The target was a YdhG-like domain-containing protein from Flavobacteriaceae.

Target sequence: MNNTDAFFEKQEEPNKSVFLFLKNFIHQYHSEITLHLKWGLPYFYFKGKPLCYLWKEKKTNEPYLSFAKGPYLHHPALIQGDRKIFKILPINPNQDINLKLIEEILDEAIKLY

Starting antibody Fv, numbered sequentially along each chain: VH: QVQLQESGPGLVKPSETLSLTCTVSGFDDELHFYHWVRQAPGKGLEWLGVIKTDGRTNYNTPFTSRLTISVDTSKNQFSLKLSSVTAADTAVYYCARDDDGAFAHWGQGTLVTVSS VL: EIVLTQSPDFQSVTPKEKVTITCRASQSVSNYLHWYQQKPDQSPKLLIKHASTLASGIPSRFSGSGSGTDFTLTINSLEAEDAATYYCQQTYGSHATFGQGTKLEIK

All structures and outcomes here were predicted rather than measured, and real binding may differ.

## Heavy D54Y

The first variant, heavy D54Y in CDR-H2, ranked far lower than the starting design, which remained the reference. Heavy Asp54 had rested against target Tyr53 and formed a hydrogen bond with it. With tyrosine, the complex could not be modelled reliably, so there were no new contacts to inspect. A bulky ring may not have fitted where the short carboxylate sat.

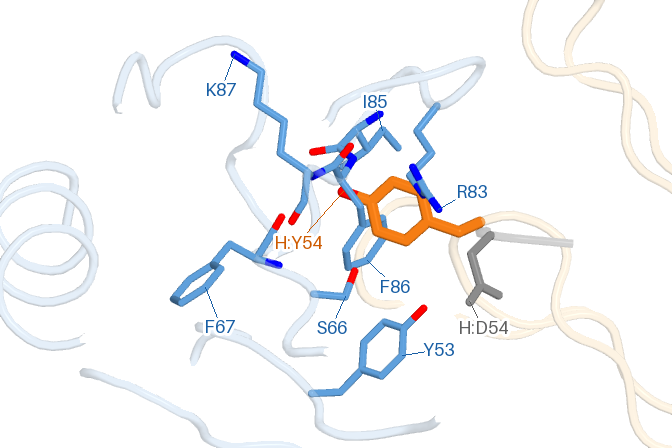
Heavy D54Y overlaid on the reference pose near target Tyr53 and Phe86, with the old side chain gray, the new one orange and target residues blue. Each close-up shows one of several predicted models, with close polar atoms joined by dashes; only those that persist from model to model count as bonds in the text.

## Heavy D98A

Heavy D98A, in CDR-H3, was predicted to bind far worse than the reference. The aspartate had lain against target Trp39 and hydrogen-bonded to it, whereas the variant gave no dependable binding arrangement. Alanine's methyl group cannot accept a hydrogen bond, so the replacement probably removed a polar anchor for this tryptophan.

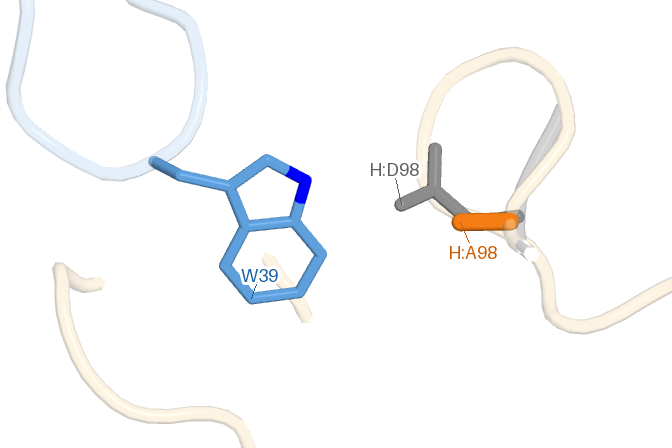
Heavy D98A overlaid on the reference pose beside target Trp39.

## Light Y92F

The CDR-L3 replacement light Y92F left the ranking essentially unchanged and was not kept. Phenylalanine leaned on target Asn3 just as tyrosine had. The two differ only by a hydroxyl group, which apparently contributed little here.

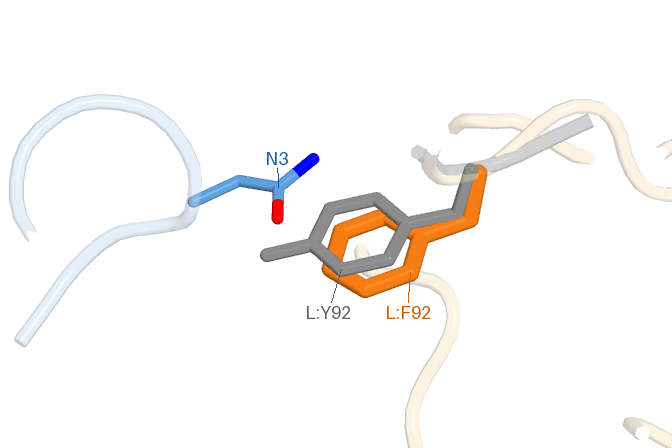
Light Y92F next to target Asn3.

## Light Y92R and S94G

A variant combining light Y92R and S94G in CDR-L3 ranked far lower. In the reference, light Tyr92 contacted target Asn3, and light Ser94 only grazed target Trp39 and Gly40. No trustworthy complex emerged for the variant. Arginine introduced a charge and glycine may have loosened the loop, but their effects could not be separated.

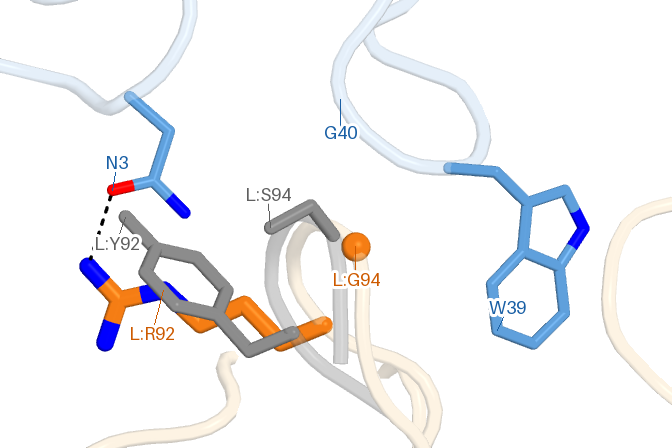
Light Y92R and S94G with target Asn3, Trp39 and Gly40.

## Light Y92L

With light Y92L alone, predicted binding was about the same, and the starting design stayed the reference. Leucine took over tyrosine's contact with target Asn3. Together with the phenylalanine result, this suggested that a sizeable neutral side chain was enough, aromatic or not.

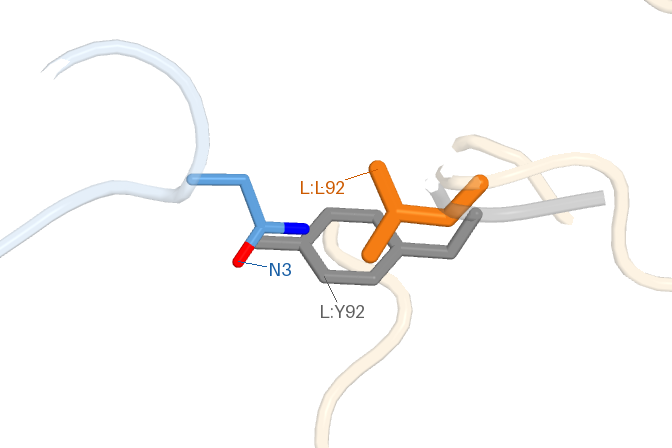
Light Y92L beside target Asn3.

## Heavy K52Q and T53D

Heavy K52Q and T53D, made together in CDR-H2, were predicted to bind better, and this variant became the reference. Heavy Lys52 had only brushed target Trp39, Leu41 and Tyr43, while glutamine formed a hydrogen bond to Tyr43. Heavy Thr53 had skimmed target Ile85 and Phe86, while aspartate settled against Ile85.

Elsewhere, heavy Asp29 gained a hydrogen bond to target Tyr72, and heavy Arg56 lost its bond to target Tyr64. A neutral amide plausibly suited this aromatic patch better than a charged amine, although neither replacement could be credited alone.

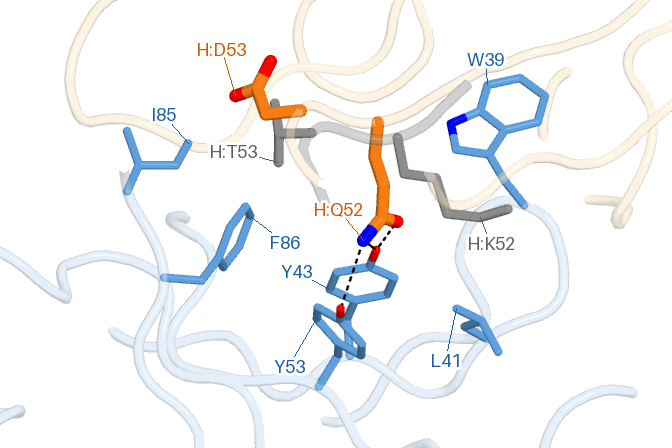
Heavy K52Q and T53D among target Trp39, Leu41, Tyr43, Ile85 and Phe86.

## Heavy D100I

In CDR-H3, heavy D100I ranked far below the new reference. Aspartate had formed a salt bridge with target Lys38, but isoleucine made only glancing contact with target Lys38, Tyr45 and Gly48. The light chain gained contacts with target His36 and Trp39, which apparently could not make up for leaving the lysine without its acidic partner.

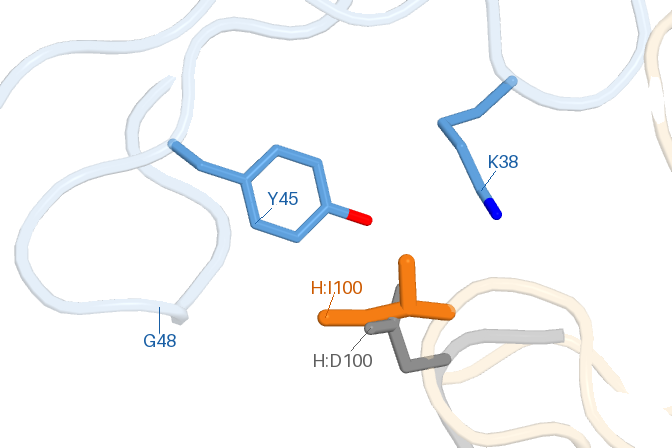
Heavy D100I near target Lys38, Tyr45 and Gly48.

## Heavy D54T

Heavy D54T was predicted to bind worse. Threonine preserved both the hydrogen bond to target Tyr53 and the contact with target Phe86 that aspartate made in this reference, so the local contacts did not explain the drop. Heavy Gln52 gained contact with target Tyr53, while heavy Asp29 lost its bond to target Tyr72. That loss, or the missing negative charge, may have mattered.

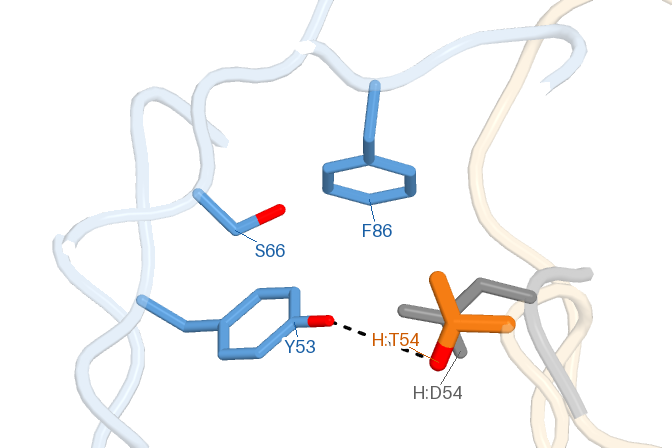
Heavy D54T with target Tyr53, Ser66 and Phe86.

## Heavy E30R

Reversing a charge in CDR-H1 with heavy E30R lowered the ranking. Glutamate had formed a salt bridge with target Lys49, whereas arginine merely brushed target Ile85. Heavy Asp54 also lost contact with target Phe86, though light Ser94 moved against target Trp39. The likeliest cost was exchanging attraction to the lysine for a like charge.

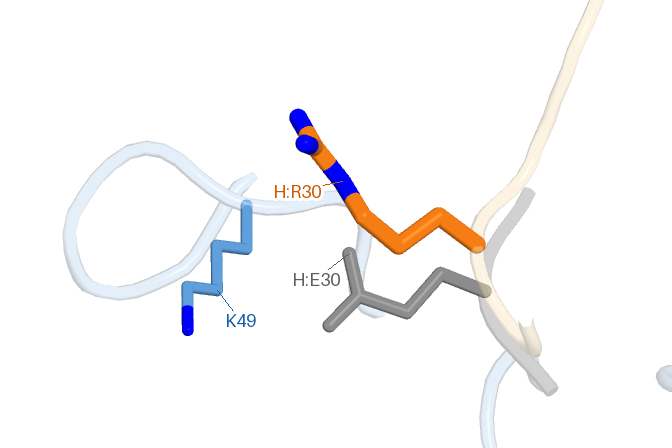
Heavy E30R and target Lys49.

## Heavy G101D

The variant with heavy G101D in CDR-H3 ranked far higher and was carried forward as the reference. Glycine had made no consistent contact with the target. Aspartate formed a salt bridge with target Lys38, joining its neighbour heavy Asp100. Light Gly93 also gained backbone-to-backbone hydrogen bonds with target Trp39 and Gly40.

A lysine's ammonium group can engage several acceptors at once, so the gain probably came from surrounding it more fully with negative charge, at a position where no existing contact had to be given up.

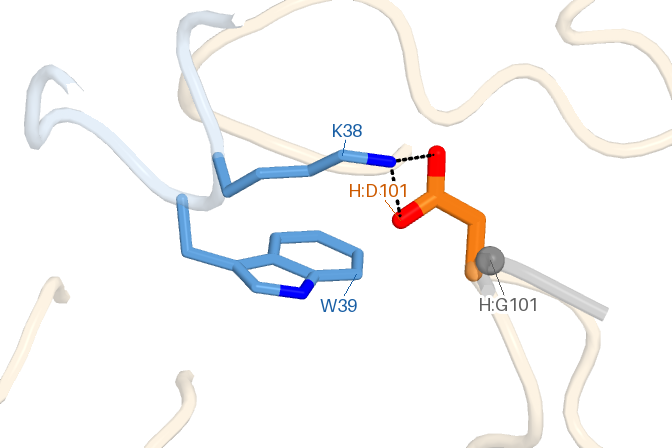
Heavy G101D beside target Lys38 and Trp39.

## Heavy L31P

Predicted binding improved with heavy L31P in CDR-H1, and the replacement was kept in the reference. Leucine had lain against target Tyr43, Pro50 and Phe86. Proline gave up Tyr43, retained the others and added target Ala68 and Ile85.

Nearby, heavy Phe33 gained contact with target Lys38 and Leu41, and heavy Gln52 pressed against target Tyr43, although the light Gly93 backbone bonds disappeared. Proline is compact and restricts the backbone, which may have let the loop sit closer to this largely nonpolar surface.

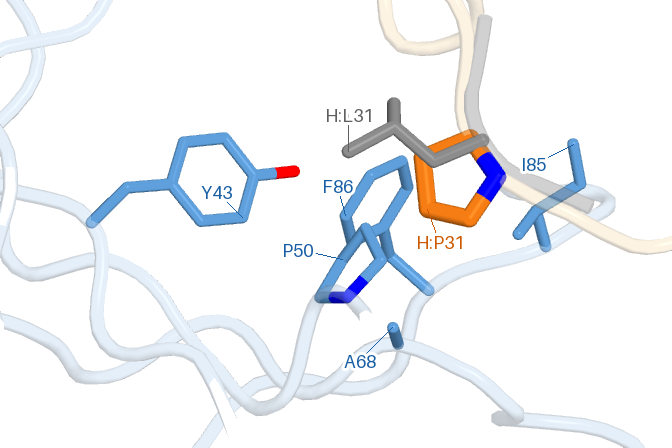
Heavy L31P among target Tyr43, Pro50, Ala68, Ile85 and Phe86.

## Heavy P31F

At the same position, heavy P31F was predicted to bind far worse. Phenylalanine reverted to leucine's partners, target Tyr43, Pro50 and Phe86, and lost Ala68 and Ile85. Heavy Phe33 drew away from target Leu41, and heavy Gln52 no longer rested on target Tyr43 and Phe86. Gains at heavy Arg56 and Asp101 did not compensate. The large ring perhaps held its neighbours off the surface, suggesting that shape mattered more than hydrophobic bulk.

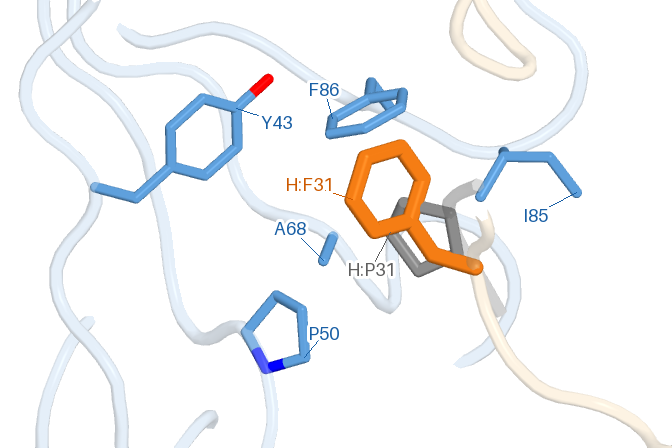
Heavy P31F with target Tyr43, Pro50, Ala68, Ile85 and Phe86.

## Heavy F33I

Heavy F33I, also in CDR-H1, ranked far lower. Phenylalanine had spanned target Lys38, Trp39, Leu41 and Tyr43, but isoleucine reached only Trp39. Heavy Arg56 gained contact with target Trp55, yet heavy Pro31 parted from target Pro50, heavy Gln52 from target Phe86, and heavy Asn58 from the backbone of target Trp39. A smaller, branched side chain seemingly could not stand in for the broad, flat ring.

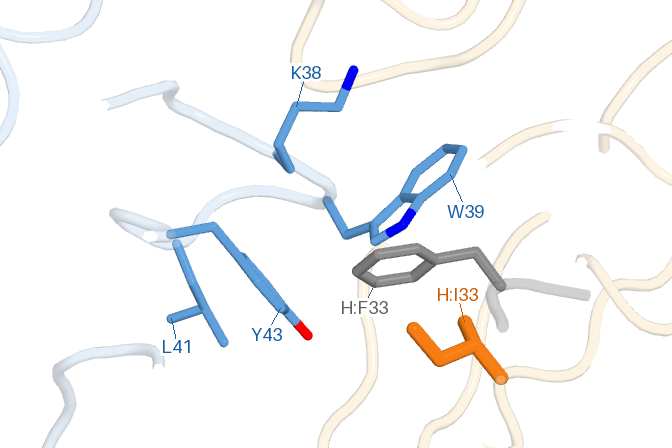
Heavy F33I among target Lys38, Trp39, Leu41 and Tyr43.

## Heavy R56V

The CDR-H2 variant heavy R56V ranked about level with the reference and was not adopted. Arginine had lain along target Leu41 and Tyr53, while valine met target Leu41 and Trp55, so a positive charge seemed unnecessary here. Heavy Asp54 fitted less closely against target Tyr53, and the salt bridge between heavy Glu30 and target Lys49 vanished. That bridge was therefore either dispensable in this setting or offset by valine's fit.

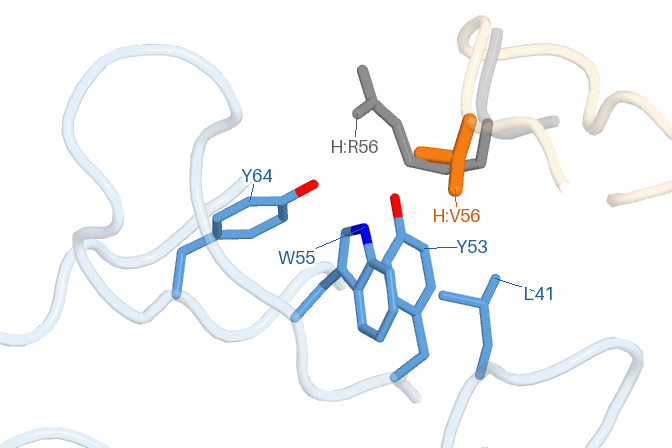
Heavy R56V near target Leu41, Tyr53, Trp55 and Tyr64.

## Heavy Q52T

Shortening a CDR-H2 side chain with heavy Q52T made predicted binding worse. Glutamine had hydrogen-bonded to target Tyr43 and nestled against it and Phe86, whereas threonine scarcely reached target Leu41. Heavy Phe33 lost contact with that leucine, and light Tyr92 with target Asn3. New hydrogen bonds from heavy Arg56 to target Tyr64 and heavy Asn76 to target Lys84 did not restore the ranking. Threonine is polar too, but it probably lacked the necessary reach.

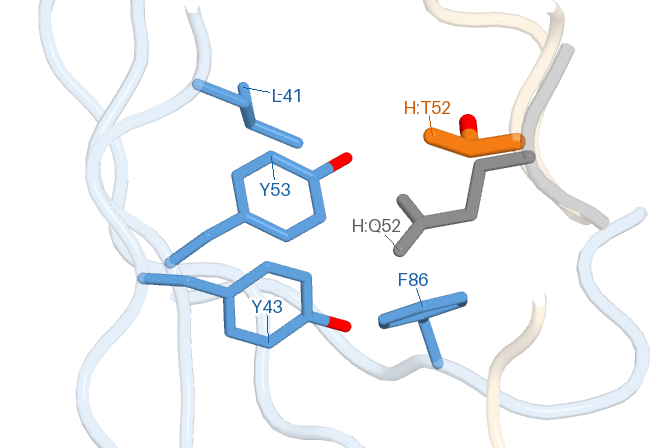
Heavy Q52T with target Leu41, Tyr43, Tyr53 and Phe86.

## Heavy D54E

Heavy D54E ranked far below the reference. Aspartate had hydrogen-bonded to target Tyr53 and sat against it and Phe86. Glutamate kept Phe86 but left Tyr53, contacting target Arg83 and bonding to the backbone of target Lys84 and Ile85 instead. Heavy Gln52 also lost its close fit on target Tyr43. Since the charge was unchanged, the extra methylene group had apparently carried the carboxylate away from its preferred site.

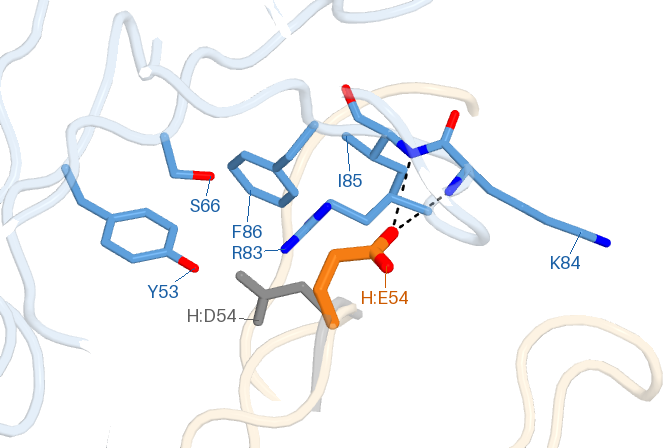
Heavy D54E among target Tyr53, Arg83, Lys84, Ile85 and Phe86.

## Heavy E30D and D53K

Pairing heavy E30D in CDR-H1 with heavy D53K in CDR-H2 gave a variant predicted to bind far worse. The shorter acid at heavy position 30 switched its salt bridge from target Lys49 to Lys69, while heavy Lys53 touched target Ile85 as aspartate had. Heavy Arg56 shifted from target Leu41 to Trp55 and Tyr64. The redirected bridge, the charge reversal or both could have been responsible.

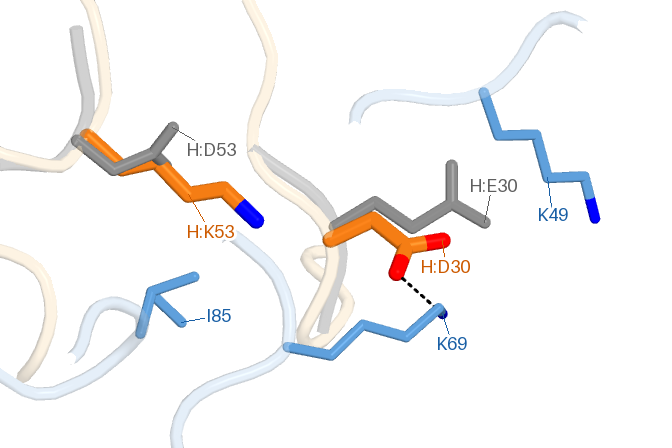
Heavy E30D and D53K with target Lys49, Lys69 and Ile85.

## Heavy D54F

With heavy D54F, the design ranked far lower. Phenylalanine could not reproduce aspartate's hydrogen bond to target Tyr53 and only skirted target Tyr53, Tyr64 and Phe86. Heavy Phe33 lost contact with target Leu41, heavy Gln52 lost target Phe86, and heavy Arg56 traded target Tyr53 for Trp55. As with tyrosine, a large ring seemed unsuited to this position despite its aromatic surroundings.

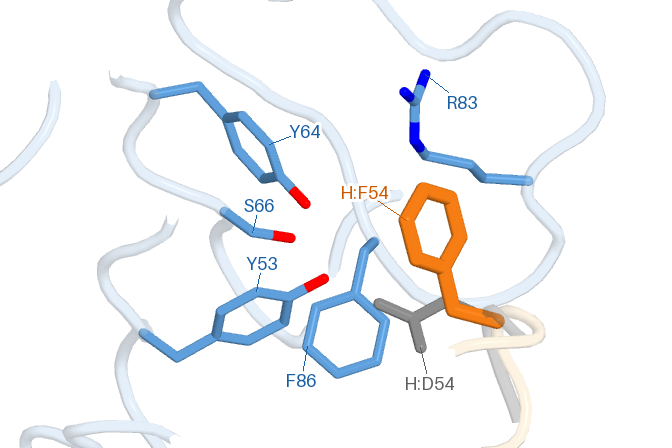
Heavy D54F near target Tyr53, Tyr64 and Phe86.

## What the predictions favored

The best design carried heavy L31P, K52Q, T53D and G101D, and was predicted to bind far better than the starting antibody, with a confidently modelled interface.

Final sequence: VH: QVQLQESGPGLVKPSETLSLTCTVSGFDDEPHFYHWVRQAPGKGLEWLGVIQDDGRTNYNTPFTSRLTISVDTSKNQFSLKLSSVTAADTAVYYCARDDDDAFAHWGQGTLVTVSS VL: EIVLTQSPDFQSVTPKEKVTITCRASQSVSNYLHWYQQKPDQSPKLLIKHASTLASGIPSRFSGSGSGTDFTLTINSLEAEDAATYYCQQTYGSHATFGQGTKLEIK

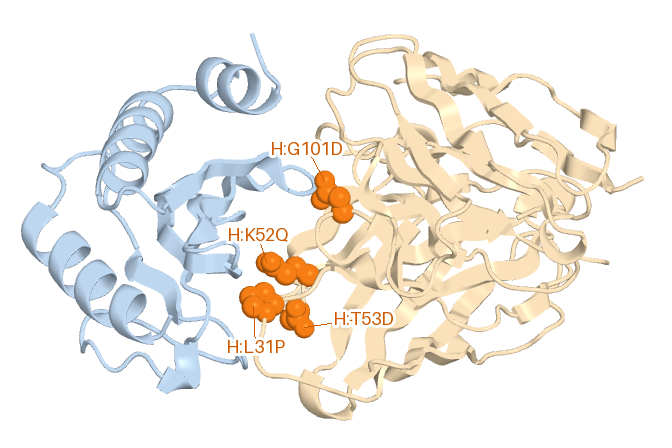
The final complex, with the target pale blue, the binder pale orange and the side chains that differ from the start as orange spheres.

The predictions favored a binder that enclosed target Trp39 with heavy Phe33, His35, Trp47, Val50 and Phe103 and light Thr91 and Ala96, while heavy Asp98 and Asn58 supplied hydrogen bonds. Next to it, target Lys38 was best served by aspartates at both heavy 100 and 101. Glutamate at heavy 30 complemented target Lys49, though that bridge appeared less critical.

Across the surface formed by target Tyr43, Tyr53, Ile85 and Phe86, side-chain size and reach seemed decisive. The preferred heavy residues were a compact proline at 31, an aromatic ring at 33, a long neutral amide at 52 and a short acid at 54. Aspartate at heavy 53 was never tested alone. Light 92 tolerated phenylalanine or leucine, and heavy 56 tolerated valine.

The predictions disfavored bulky rings at heavy 31 or 54, smaller side chains at heavy 33 or 52, a positive charge at heavy 30, and nonpolar replacements at heavy 98 or 100. At heavy 54, every alternative to aspartate that was tried ranked lower, even glutamate.